A binder for this site must pair with two kinds of surface: a largely nonpolar helix, and a stretch of loop and helix where basic and acidic side chains lie among aromatic ones. The target is a DUF4890 domain-containing protein from Sphingobacterium, possibly a single domain of it. All structures and binding outcomes here come from computational prediction, and none has been measured in the laboratory.

Target sequence: MKKALITTAFTLLLSLSLFAQTKPKGIFLHHTKVMDALNMTPEQRTKIIEIRKATDVKVITEDASLSEAEKKKAMTAMYRKRTKEQHEVLTEEQLKKLKQMQADAKKEN

Starting binder, an 89-residue minibinder with two helices: SLEEIIIVYTLQIIIVSRIIRIIRRRIRRLSRIISRLERRGSGSGERRRQRRIEKLEFIINDLNWILSKYQQLKAIIQKLLSITIQLAQ

Each design makes one or more replacements in the binder and is compared with the reference, the best design so far.

## Design 1

E57->Y replaces a helix 2 glutamate that hydrogen-bonds to target H30 and H31 and forms a salt bridge with R52. The design ranks lower than the starting binder, which remains the reference. No reliable pose emerges, so the new contacts are unknown, but a bulky, neutral ring is probably a poor substitute for a carboxylate here.

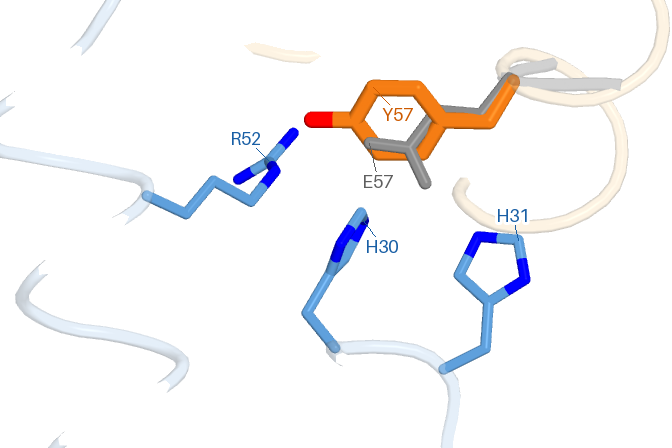
E57->Y overlaid on the earlier pose near target H30, H31 and R52, with the old side chain gray, the new one orange and target residues blue. The close-ups each come from a single predicted structure, whose polar contacts are dashed; some don't hold up in repeat predictions, and the text doesn't count them.

## Design 2

R24->L + R28->F + L67->E changes both helices. Binder R24 forms a salt bridge with target E68, while R28 and L67 have no consistent partner. The combination outperforms the reference in silico by a wide margin and takes its place.

L24 lies against target K72, which also pairs with the new E67, and binder F28 rests on target E68, K71 and M75. Binder R21 and R25 take over the pairing with E68. Covering methionine and the aliphatic stems of charged residues plausibly helps, although this design cannot apportion the credit.

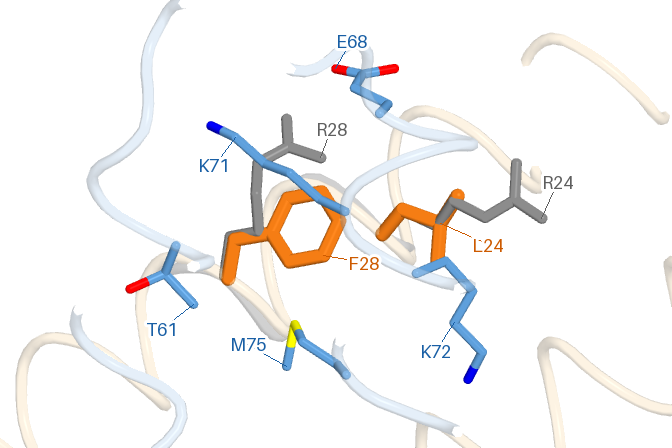
R28->F and R24->L near target T61, E68, K71, K72 and M75, with the old binder overlaid on the new pose.

## Design 3

R25->E reverses the charge of a helix 1 arginine that leans on target E68 and pairs with it. The result ranks lower and is dropped. E25 puts one carboxylate close to another, so repulsion likely takes the place of attraction.

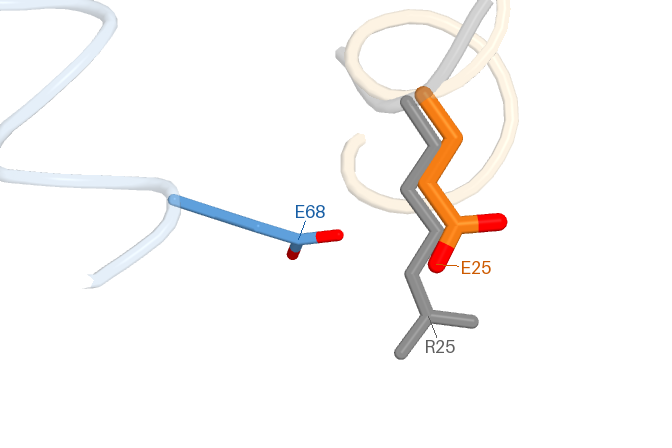
R25->E beside target E68.

## Design 4

In helix 2, N61->M replaces an asparagine that hydrogen-bonds to the backbone of target P24 and touches target F28. The ranking is essentially unchanged, and N61 stays. Methionine lies along target K25, G26 and F28, where added packing may offset the lost hydrogen bond.

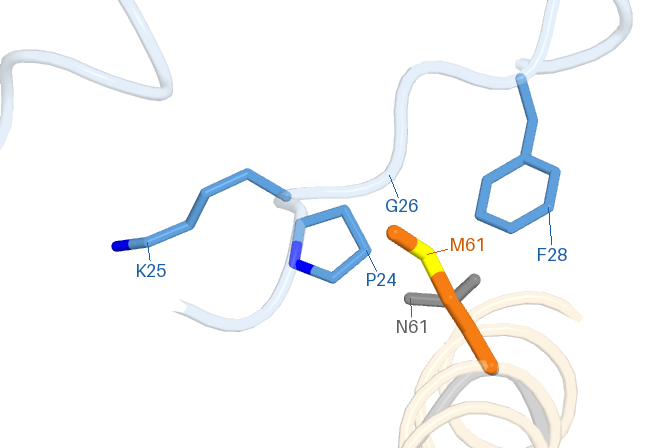
N61->M with target P24, K25, G26 and F28.

## Design 5

E54->L + F58->H + E67->L alters helix 2. E54 touches target H31, F58 contacts target F28 and H31, and E67 pairs with target K72. This design underperforms in silico, leaving the reference in place.

L54 reaches target F28 and H31, but H58 keeps only F28, and L67 meets K72 without a charge to offer. Binder E57 also loses its hydrogen bond to H31. Any of these losses could contribute.

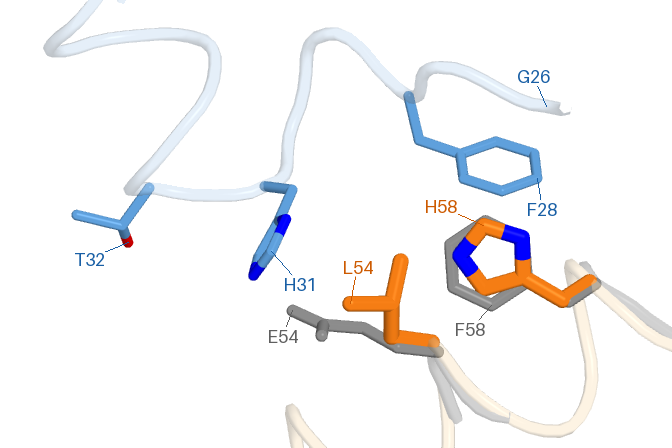
F58->H and E54->L near target G26, F28, H31 and T32.

## Design 6

E57->D shortens the acid that touches target F28 and bonds with H30, H31 and R52. It ranks higher and becomes the reference. D57 keeps those partners and also packs against H31. Elsewhere, binder Q50 bonds to the backbone of target H30, binder R39 pairs with target D56, and binder F28 reaches target T61. The shorter side chain may let the two proteins settle closer together.

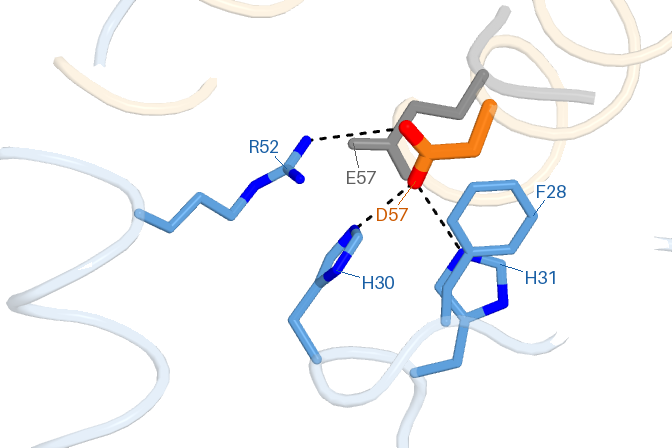
E57->D among target F28, H30, H31 and R52.

## Design 7

I5->V trims an early helix 1 residue that rests on target K3. The design ranks level with the reference and is not adopted. Valine still reaches K3, suggesting that the extra carbon matters little. The distant salt bridge from binder R39 to target D56 disappears without evident cost.

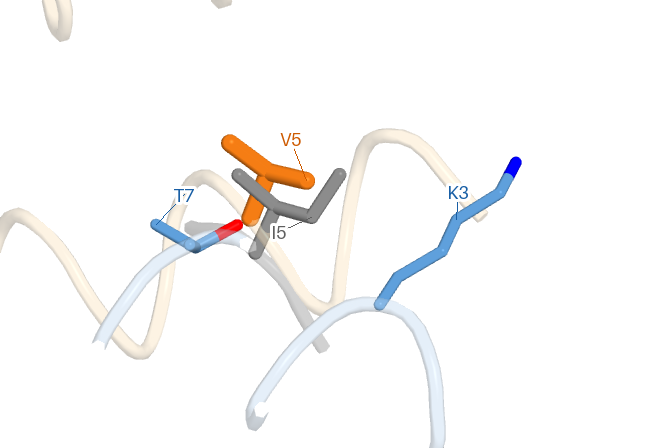
I5->V near target K3 and T7.

## Design 8

Y70->A removes a helix 2 ring that lies against target F19. The ranking hardly moves, and the reference keeps Y70. Alanine only grazes F19, so the ring appears dispensable, perhaps because binder W65 and K69 also cover that residue.

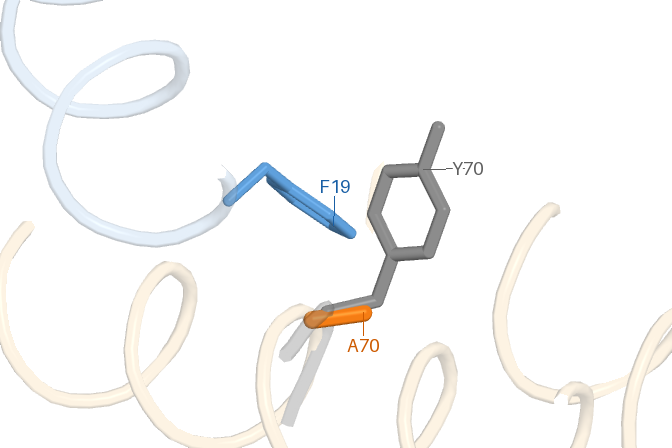
Y70->A beside target F19.

## Design 9

R36->D reverses the charge of a helix 1 residue with no persistent target contact. This design outperforms the reference in silico and is carried forward. D36 forms a salt bridge with target K58, while binder R21 stops packing against target E68. The gain probably comes from offering the lysine an opposite charge in place of a like one.

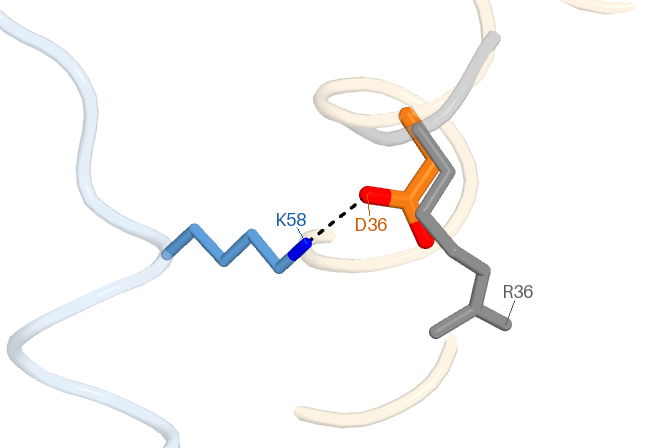
R36->D beside target K58.

## Design 10

F28->L + S31->A + E38->N falls entirely in helix 1. Binder F28 covers target T61, E68, K71 and M75; S31 skims V57, T61, M75 and Y79; and E38 pairs with R52. Together the replacements rank lower and are discarded.

L28 and binder R32 both lose touch with target T61, and A31 remains marginal. N38 hydrogen-bonds to target R52 and touches K53, but cannot form a salt bridge. Reduced packing and lost charge are both plausible causes.

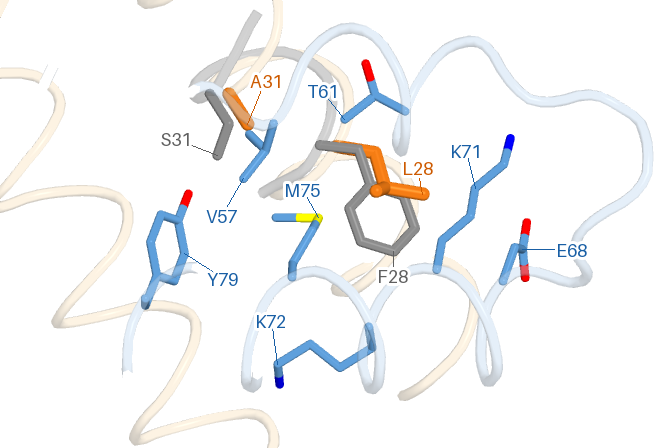
F28->L and S31->A near target V57, T61, E68, K71, K72, M75 and Y79.

## Design 11

D57->L replaces the aspartate that, in the current reference, packs against target F28 and H31 and hydrogen-bonds to H30 and H31. The design ranks far lower, so D57 stays. Leucine retains only target F28, and the bond from binder Q50 to the H30 backbone also goes. Leucine resembles aspartate in shape, which suggests that the histidines need a polar partner.

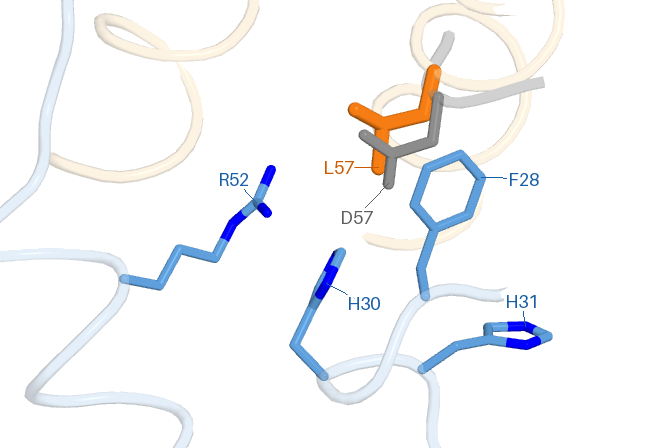
D57->L among target F28, H30, H31 and R52.

## Design 12

Y70->Q puts an amide in place of the ring on target F19. It underperforms heavily in silico and is rejected. Q70 finds no steady partner, and hydrogen bonds vanish from binder Q50, E54 and N64 to target H30, T32 and K72, respectively. Because alanine is tolerated here, losing the ring cannot be the whole cause, and the local contacts do not explain the wider disruption.

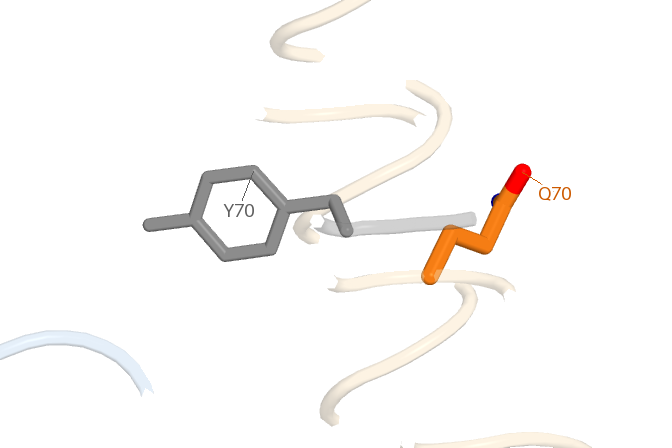
Y70->Q with the old binder overlaid on the new pose and no target residue near enough to draw.

## Design 13

Q50->P replaces the helix 2 glutamine that bonds to the backbone of target H30. The design falls far below the reference, which stands. Its pose is too uncertain to interpret. Proline cannot donate that hydrogen bond and tends to distort helices, and either effect could be responsible.

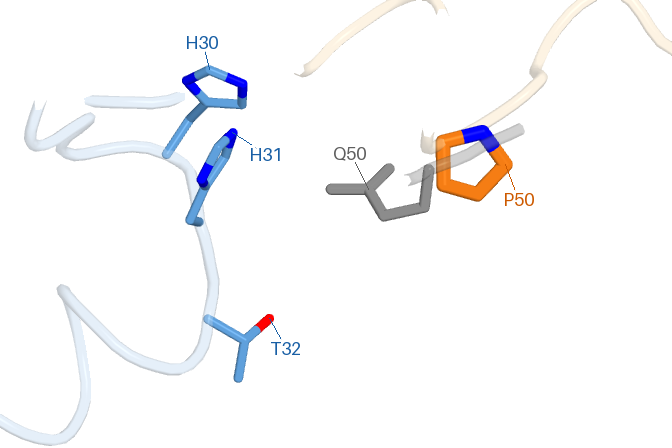
Q50->P near target H30, H31 and T32.

## Design 14

D57->F + F58->H + I66->V changes helix 2. D57 bonds to target H30 and H31, both D57 and F58 touch target F28 and H31, and I66 rests on target F19. The set ranks much lower and is not kept.

F57 lies against target F28, H30 and R52 without hydrogen bonds, while H58 and V66 keep their predecessors' partners. Binder N61 loses its bond to target P24, and other contacts drop out in helix 1. Loss of the aspartate fits designs 1 and 11, although it is not isolated here.

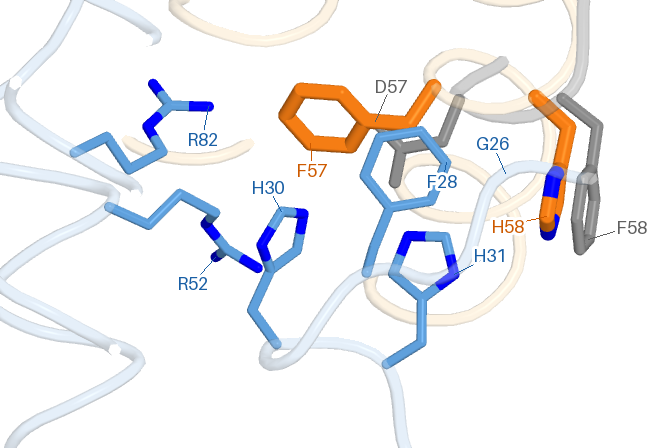
D57->F and F58->H near target G26, F28, H30, H31, R52 and R82.

## Design 15

L24->R restores the starting arginine where leucine packs against target E68 and K72. In silico it underperforms by a wide margin, and L24 is retained. R24 touches only K72, and binder R21 loses its salt bridge with E68. A positive charge beside the lysine is likely unfavorable, and the result supports a role for L24 in the gain of design 2.

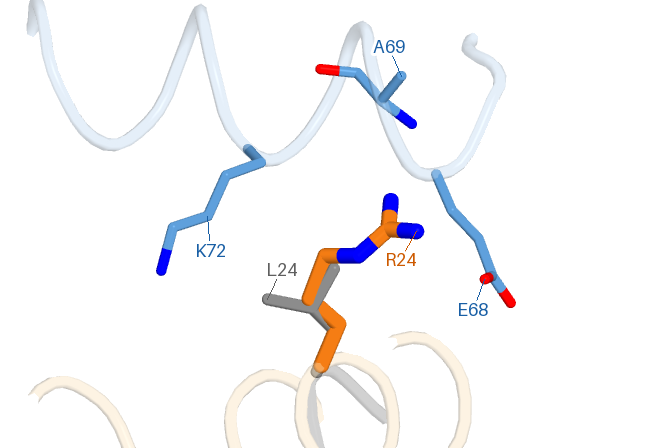
L24->R near target E68, A69 and K72.

## Design 16

I76->L exchanges isomers at a late helix 2 position that contacts target L14. The design ranks about even with the reference, which is unchanged. L76 only brushes target L18, and binder I5 loses contact with target K3. Precise packing at this end seems to matter little.

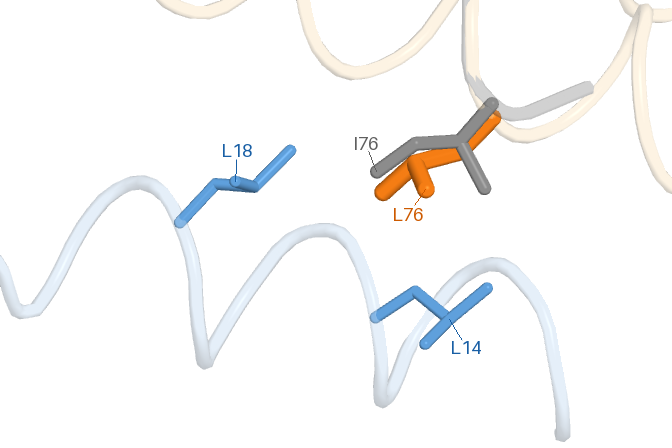
I76->L near target L14 and L18.

## Design 17

S35->A removes the hydroxyl of a helix 1 serine that hydrogen-bonds to target D56 and touches K58. It ranks lower, so the serine stays. Alanine keeps the K58 contact but cannot bond to D56, a likely source of the penalty. Contacts also shift farther along the helix, where binder R21 no longer pairs with target E68.

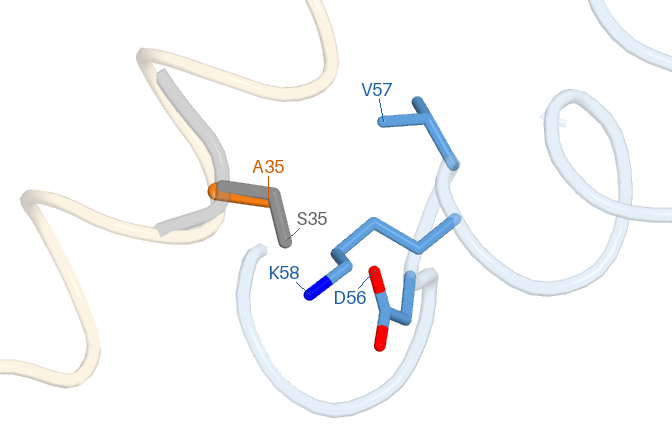
S35->A near target D56, V57 and K58.

## Design 18

F28->S removes the binder ring that spans target T61, E68, K71 and M75. The design underperforms in silico and is set aside. Serine touches T61 and hydrogen-bonds to E68 but reaches neither K71 nor M75. Binder R21 and R25 lose their salt bridges with E68, although binder D57 regains one with target R52. The ring probably both covers this patch and helps position its neighbors.

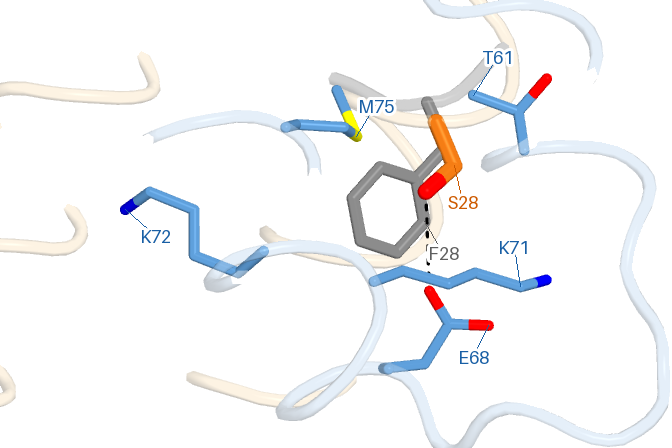
F28->S near target T61, E68, K71, K72 and M75.

## What the predictions favor

Design 9 is the best overall. It carries R24->L + R28->F + D57 in place of E57 + R36->D + L67->E, ranks far above the starting binder and has a confidently predicted interface.

Final sequence: SLEEIIIVYTLQIIIVSRIIRIILRRIFRLSRIISDLERRGSGSGERRRQRRIEKLDFIINDLNWIESKYQQLKAIIQKLLSITIQLAQ

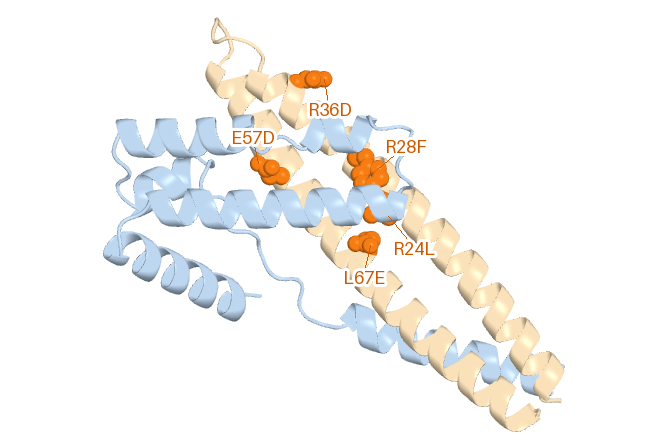
The final complex, with the target pale blue, the binder pale orange and side chains that differ from the start shown as orange spheres.

On helix 1, the predictions favor leucine at 24 and a large nonpolar side chain at 28, covering the target patch formed by T61, E68, K71, K72 and M75. Around these, they favor complementary polar groups: arginine at 25 for target E68, a hydroxyl at 35 for target D56 and an acid at 36 for target K58.

On helix 2, position 57 does best with a short acid that hydrogen-bonds to target H30 and H31. Binder E38, F58 and E67 contact target R52, F28 and K72, respectively, but their individual contributions are untested. Binder positions 5, 61 and 76 tolerate the replacements tried without improving, and position 70 accepts alanine but not glutamine.

For predicted binding, the main things to avoid are like charges facing target E68, K58 or K72, nonpolar or aromatic side chains at 57, a small polar residue at 28, and proline at 50.